# Reading a nanobody interface on an NlpC/P60 domain

A phenylalanine, flanked by a histidine and a leucine, presents its aromatic ring at this site on an NlpC/P60 domain-containing protein from Flavisolibacter tropicus. The binder is a nanobody, and both chains are numbered sequentially, without an antibody numbering scheme. All structures and outcomes here are computed predictions, untested by experiment.

Target sequence: MSAAEVRKSYASEADYIERATGLQFKYSILLDTEVETLTNIELFNIIDDWIGTPYRLGGSTKSGIDCSAFMQVMYAGLFSMTLPRTSREQYNTVRPVSLTELKEGDLVFFSTRGRGVSHVGFYLQNNRFVHAGSSTGVTVSDLTDPYWAKHFLRAGRMEKTEVPTLVVNP

Starting nanobody: QVQLQESGGGLVQAGGSLRLSCAASGSIGSIVLMGWYRQAPGKEREFVAAIFENDLTAYADSVKGRFTISRDNAKNTVYLQMNSLKPEDTAVYYCAVTLDDEEGQWYWGQGTQVTVSS

Predicted starting complex, target first:
Amino acid sequence: MSAAEVRKSYASEADYIERATGLQFKYSILLDTEVETLTNIELFNIIDDWIGTPYRLGGSTKSGIDCSAFMQVMYAGLFSMTLPRTSREQYNTVRPVSLTELKEGDLVFFSTRGRGVSHVGFYLQNNRFVHAGSSTGVTVSDLTDPYWAKHFLRAGRMEKTEVPTLVVNP
Amino acid sequence: QVQLQESGGGLVQAGGSLRLSCAASGSIGSIVLMGWYRQAPGKEREFVAAIFENDLTAYADSVKGRFTISRDNAKNTVYLQMNSLKPEDTAVYYCAVTLDDEEGQWYWGQGTQVTVSS
């Protein structure tokens, strides 16, 4: 949803500004960062709308969503991009990026079952990422948390090269 | 292919210190994260510490403040400085790495025994 579309959903400009300010305050605490760094209100509006959505393997709705489907929601809403459906496909599609060049919108990948990629999140800033966790639902987590550090594989970036036709593998 | 060689384990009295080393060789230019895990008899392997390529670190709560992970990029070696050791730190300590490859997995060393006596 664009910033204009978000503003249209409010009764007044004052209501929009109040909502945006509330998002900046909430996420400055969750990301352990200063309010001034949170310039992408549209991003936090989408995240806040989904926070707490329960996890469901294969799910793609507010009644239950899995990790890679949540990445599809984020990328469709923010970038008008269609990601592959599974975390493994997403992992194989992104360009690997160093943690020193990691930025908002990059994907972070994990192996939570000990065999290959099984989890993915949307990087925010300050080592925080948002994802649909199997025990938590949609939440913000920290790469330096022992659980996430021990499962971490790599970060990657979706490159905007063109709008591809999705390839359906047999 | 990456190969991992741990060293520095041994027997130490409670309250003592040990320093573990793990040297990586082979295709080490693709290493994303290096870490230490441990496994005590009859228990599951547990995370100890990790260091990312940007020197960000993570520690298990049970070792935070006592253990320090570091690395030497020139030698492709990760270290675990273990201070104030306790009997419950007794375990086989494993070096582990993730690579920037299509496998999406951890690669493991053979382990080194650490025994802390009271």
């Amino acid at each position: 949803m664009s910033a204009a579309e978000v503003r249209k959903s409010y009764a007044s400009e004052a209501d929009y500004i109040e909502r945006a300010t509330g998002l900046q305050f909430k996420y400055s605490i969750l990301l352990d960062t200063e309010v001034e760094t949170l310039t992408n209100i549209e991003l936090f509006n989408i995240i806040d709308d989904w926070i707490g959505t329960p996890y469901r393997l294969g799910g793609s709705t507010k009644s239950g969503i899995d990790c890679s489907a949540f990445m599809q929601v984020m990328y469709a809403g923010l970038f008008s991009m269609t990601l592959p459906r599974t975390s493994r496909e997403q992992y194989n599609t992104v360009r690997p990026v160093s943690l020193t060049e990691l930025k908002e919108g990059d994907l972070v990948f994990f192996s939570t079952r000990g065999r290959g990629v099984s989890h993915v999140g949307f990087y925010l800033q300050n080592n925080r990422f948002v994802h649909a966790g199997s025990s938590t639902g949609v939440t913000v987590s920290d790469l330096t948390d022992p659980y996430w550090a021990k499962h971490f594989l790599r970060a990657g970036r979706m490159e905007k090269t063109e709008v591809p036709t999705l390839v359906v593998n047999p | 292919q990456v190969q991992l060689q741990e060293s520095g384990g041994g027997l130490v009295q409670a309250g003592g210190s040990l320093r573990l080393s793990c040297a990586a060789s082979g295709s080490i230019g693709s290493i994303v994260l290096m870490g230490w895990y441990r496994q005590a008899p009859g228990k599951e392997r547990e995370f100890v510490a990790a260091i990312f390529e940007n020197d960000l670190t993570a520690y298990a709560d049970s070792v935070k403040g006592r253990f320090t992970i570091s690395r030497d990029n020139a030698k492709n070696t990760v270290y675990l400085q273990m201070n104030s050791l306790k009997p419950e730190d007794t375990a086989v300590y494993y070096c582990a790495v993730t690579l920037d490859d299509e496998e999406g997995q951890w690669y493991w060393g053979q382990g080194t025994q650490v025994t802390v006596s009271s």

Each candidate edits the working design, the best nanobody so far, and is compared with it.

## 1. Gly104Met

Binder Gly104 in CDR3 grazes target Tyr91, Gly116, Val117 and Leu153. Is any binding benefit predicted from Gly104Met?

Result: No predicted benefit, no harm, and glycine stays. Methionine packs against target Tyr91, Val117 and Leu153, but binder Leu33, Thr98 and Asp101 lose contacts, perhaps cancelling the gain.

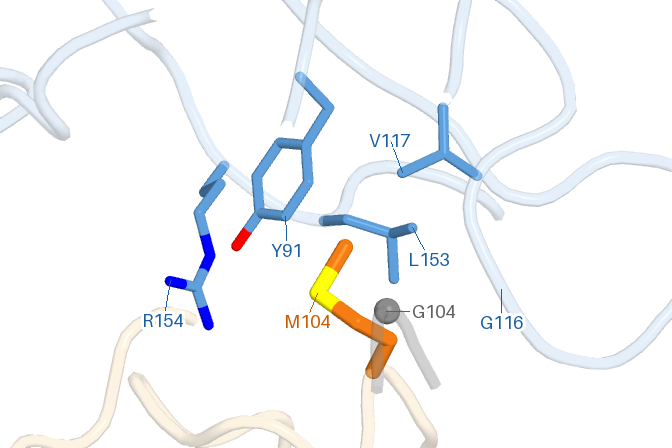
Gly104Met (old side chain gray, new orange) with target Tyr91, Gly116, Val117, Leu153 and Arg154 (blue). The close-ups each come from a single predicted structure, whose polar contacts are dashed; the text counts only contacts that most of the models share.

## 2. Asp101Arg

Binder Asp101 in CDR3 hydrogen-bonds through its backbone to target Tyr91. Does Asp101Arg make the modelled binder stickier?

Result: No, it is predicted to be less sticky, and no reliable pose emerges. A positive charge near target Arg154 may be unwelcome.

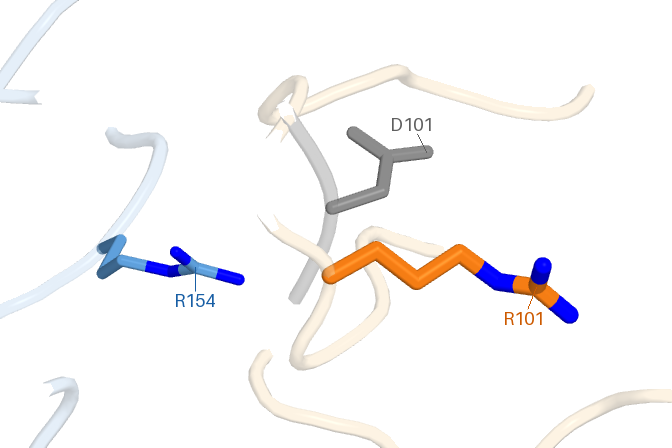
Asp101Arg with target Arg154.

## 3. Ala58Gly

Binder Ala58 in CDR2 rests against target Thr144. Which is predicted to bind more tightly, Ala58Gly or the working design?

Result: The working design. The candidate's placement is uncertain, but glycine removes a packing methyl group and may loosen the backbone.

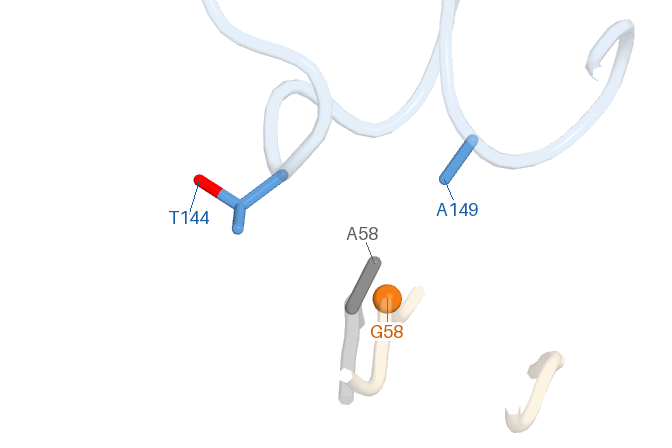
Ala58Gly with target Thr144 and Ala149.

## 4. Leu56Phe + Gly104Asn

Binder Leu56 in CDR2 lies against target Asn127 and Thr144, while Gly104 brushes the patch around target Tyr91. Is any binding benefit expected from this pair?

Result: None; it is a predicted liability, without a trustworthy pose. Either added bulk could be responsible.

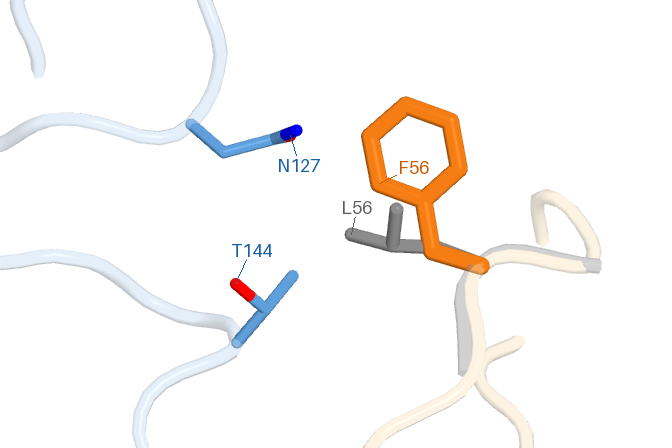
Leu56Phe, laid onto the earlier design's pose, with target Asn127 and Thr144.

## 5. Phe52Met

Binder Phe52 in CDR2 packs against target Leu99, Ala149 and Phe152. Does Phe52Met make the modelled binder stickier?

Result: No, predicted binding weakens and the pose is unresolved. Flexible methionine probably covers this hydrophobic patch less well than a rigid ring.

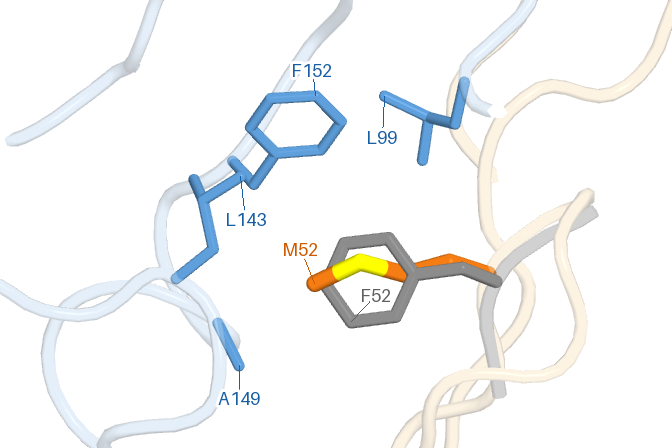
Phe52Met with target Leu99, Leu143, Ala149 and Phe152.

## 6. Leu33Ile + Leu56Ile

Binder Leu33 in CDR1 touches target Phe152, and Leu56 touches target Asn127 and Thr144. Which has the tighter predicted binding, this candidate or the working design?

Result: The working design. The candidate cannot be placed reliably. Isoleucine branches closer to the backbone, which may spoil the fit at either position.

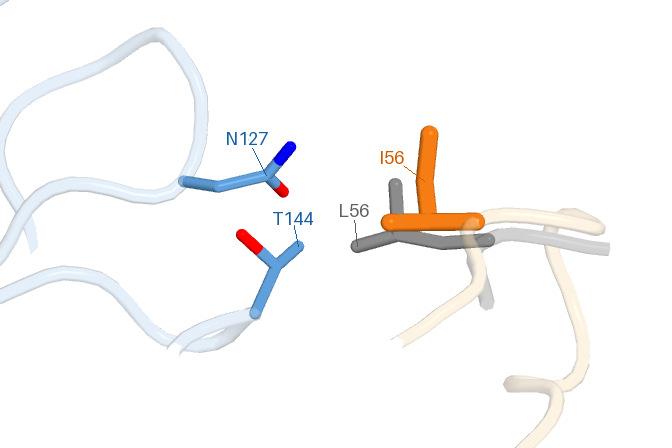
Leu56Ile with target Asn127 and Thr144.

## 7. Asp101Val

Binder Asp101 retains its backbone bond to target Tyr91. Is any binding benefit predicted from Asp101Val?

Result: None; it is a predicted liability, with no dependable pose. Valine adds no positive charge, so repulsion alone cannot explain this position's sensitivity.

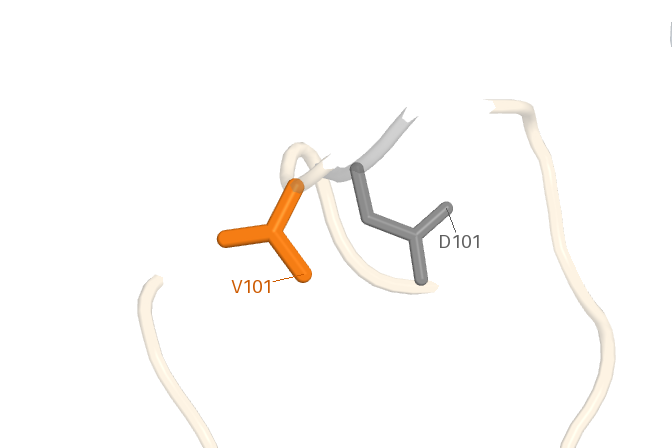
Asp101Val, with no target residue close enough to draw.

## 8. Tyr59Trp

Binder Tyr59 in CDR2 only skims target Pro146. Does Tyr59Trp make the modelled binder stickier?

Result: Yes, it is predicted to be stickier, and Trp59 joins the working design. Tryptophan also only skims Pro146, and binder Leu33 loses touch with target Phe152, so these contacts do not explain the gain.

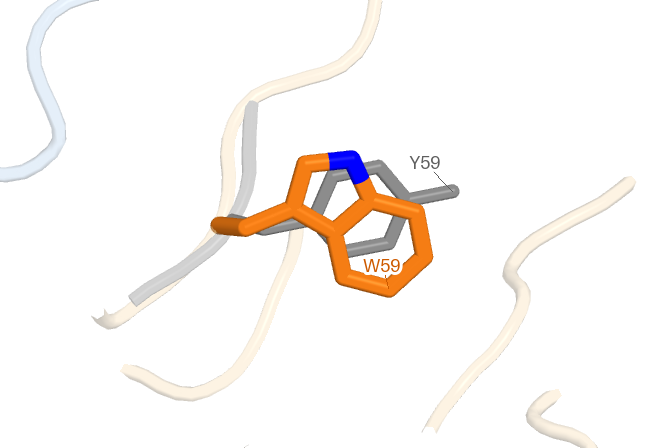
Tyr59Trp, with no target residue close enough to draw.

## 9. Leu56Phe + Asp101Arg

Binder Leu56 meets target Asn127 and Thr144, and Asp101's backbone now bonds to target Tyr91 and Arg154. Which is predicted to bind more tightly, this candidate or the working design?

Result: The working design, by far. The candidate has no reliable pose. Asp101Arg already hurt alone, so Phe56's share is unknown.

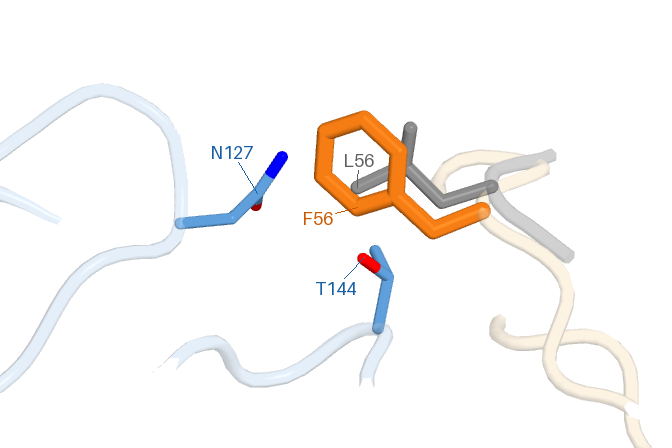
Leu56Phe with target Asn127 and Thr144.

## 10. Thr98Ile

Binder Thr98 in CDR3 packs against target Leu153 and hydrogen-bonds to its backbone. Is any binding benefit expected from Thr98Ile?

Result: None; it is a large predicted liability, and the pose is uncertain. Isoleucine keeps the branching but is bigger and lacks the hydroxyl, which likely matters here.

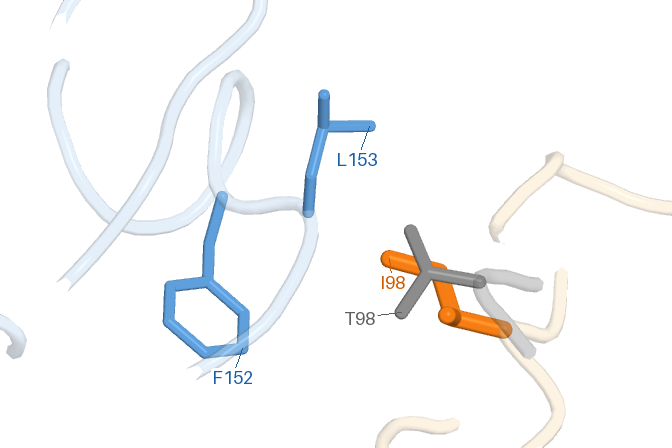
Thr98Ile with target Phe152 and Leu153.

## 11. Ser30Arg

Binder Ser30 in CDR1 has no lasting target contact. Does Ser30Arg make the modelled binder stickier?

Result: Yes, it is predicted to be much stickier, and Arg30 is carried forward. Arginine reaches target Ser98, although binder Glu53 loses its hydrogen bond there. Binder Leu33 regains target Phe152, and binder Asn54 meets target Thr100. The long side chain plausibly extends the interface and helps seat its neighbors.

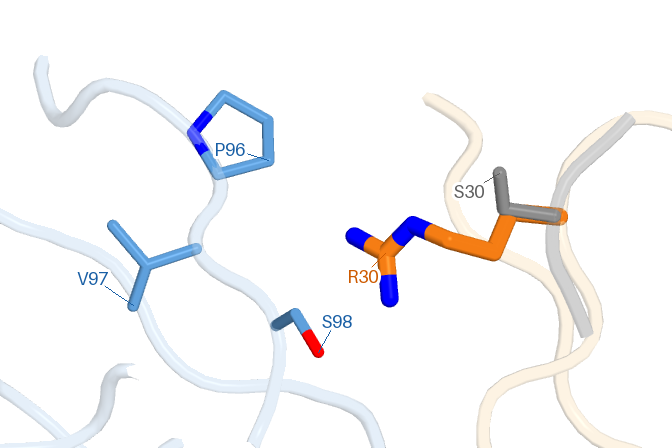
Ser30Arg with target Pro96, Val97 and Ser98.

## 12. Asp101Asn

Binder Asp101 bonds through its backbone to target Tyr91 and Arg154. Which is predicted to bind more tightly, Asp101Asn or the working design?

Result: The working design, by a wide margin. Both bonds survive, leaving the loss unexplained by contacts. Negative charge in this loop may suit the arginine-rich surface opposite.

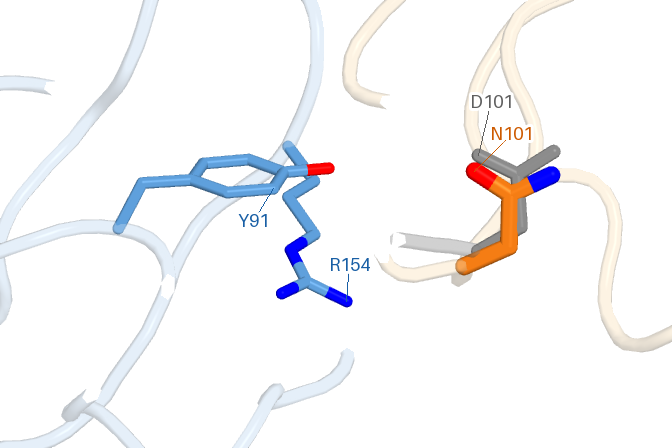
Asp101Asn with target Tyr91 and Arg154.

## 13. Asp100Glu + Glu103Pro

In CDR3, binder Asp100 touches target Pro96 and forms a salt bridge with target Arg154, while Glu103 grazes target Gly116. Is any binding benefit predicted from this pair?

Result: None; it is a severe predicted liability, with no settled pose. The longer acid or the restrictive proline could distort the loop.

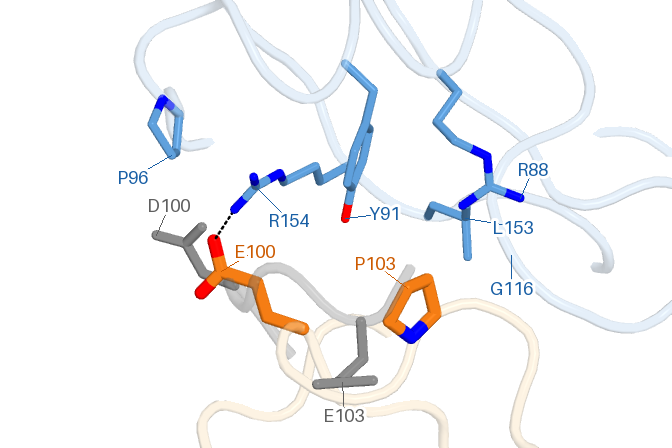
Asp100Glu + Glu103Pro with target Arg88, Tyr91, Pro96, Gly116, Leu153 and Arg154.

## 14. Asp101Trp + Glu102Asp

Binder Asp101 has its backbone bonds to target Tyr91 and Arg154, and neighboring Glu102 brushes Tyr91. Does this pair make the modelled binder stickier?

Result: No, it is predicted to be about equally sticky, and neither edit is kept. Trp101 holds no steady contact, but binder Asp102 forms a salt bridge with target Arg115. Binder Glu103 forms another with target Arg88 and also engages target Tyr91 and Gly116. These gains may offset contacts lost by binder Val32, Leu33 and Tyr37, as well as the removal of Asp101.

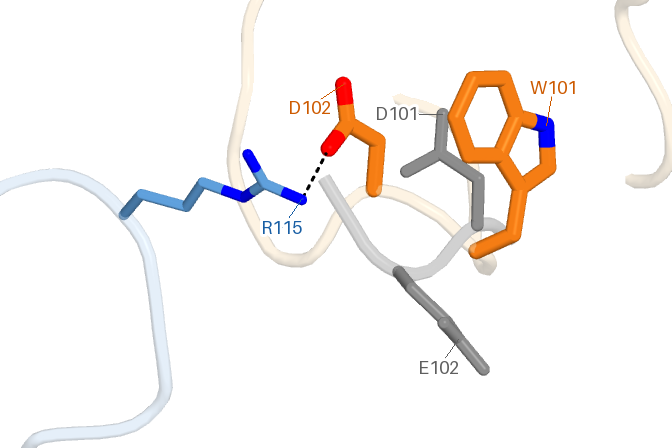
Asp101Trp + Glu102Asp, with the old binder laid onto the new pose, and target Arg115.

## 15. Thr98Asp

Binder Thr98 both packs and hydrogen-bonds at target Leu153. Which is predicted to bind more tightly, Thr98Asp or the working design?

Result: The working design, by far. The candidate's pose is unreliable. With isoleucine also costly, the position seems to need threonine's compact combination of hydroxyl and methyl.

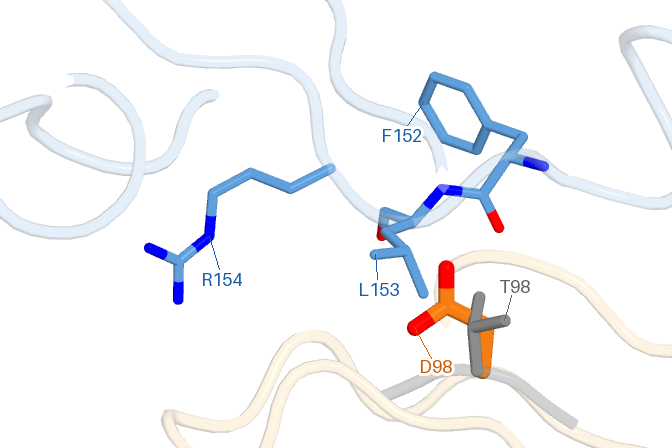
Thr98Asp with target Phe152, Leu153 and Arg154.

## 16. Asp100Pro + Trp106Phe

Binder Asp100 touches target Pro96 and pairs with target Arg154, while Trp106 in CDR3 lies against target Lys150 and His151. Is any binding benefit expected from this pair?

Result: Yes, a predicted benefit, and both edits are kept. Pro100 trades the salt bridge for a hydrogen bond from its backbone to Arg154. Phe106 packs against target His151 and Leu153, and binder Gly104 gains a backbone bond to target Tyr91. A stiffer loop or a smaller ring might help, but neither edit is tested alone.

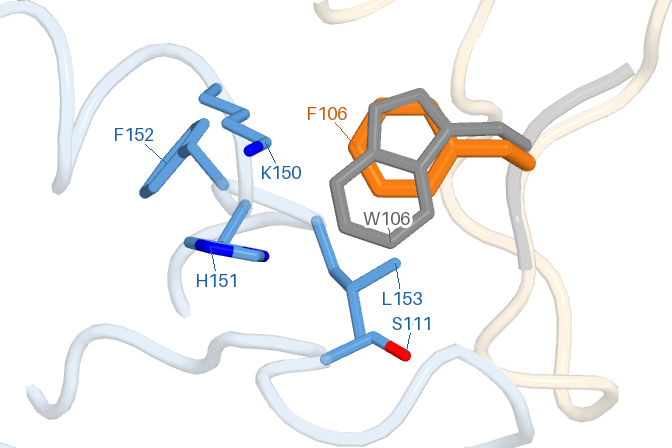
Trp106Phe with target Ser111, Lys150, His151, Phe152 and Leu153.

## What this target wants

The best design carries Ser30Arg + Tyr59Trp + Asp100Pro + Trp106Phe. It is predicted to bind far better than the start, with a confidently modelled interface.

Final nanobody: QVQLQESGGGLVQAGGSLRLSCAASGSIGRIVLMGWYRQAPGKEREFVAAIFENDLTAWADSVKGRFTISRDNAKNTVYLQMNSLKPEDTAVYYCAVTLPDEEGQFYWGQGTQVTVSS

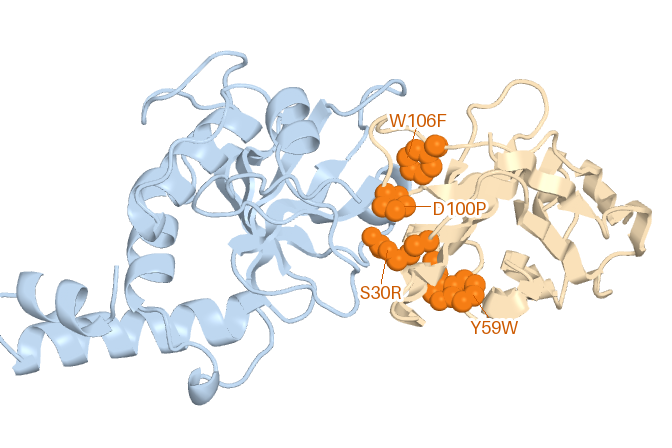
The final complex, with the target pale blue, the binder pale orange and changed side chains as orange spheres.

The predictions favor hydrophobic cover for target Phe152 from binder Val32, Leu33 and aromatic Phe52. Binder Leu56 and Ala58 pack against target Thr144, while framework Tyr37 and Phe47 hold target Lys150. At the edge, long Arg30 on the binder reaches target Ser98, and Trp59 is favored for unclear reasons.

In CDR3, the predictions favor Thr98 against target Leu153, aspartate at 101, and Pro100 together with Phe106. The loop's backbone bonds to target Arg88, Tyr91 and Arg154, and the salt bridge at binder position 100 appears dispensable in this combination.

They disfavor methionine at binder position 52, glycine at 58, isoleucine or aspartate at 98, and arginine, valine or asparagine at 101. Replacing binder Leu56 and introducing Asp100Glu or Glu103Pro also call for caution, though these edits appear only in pairs.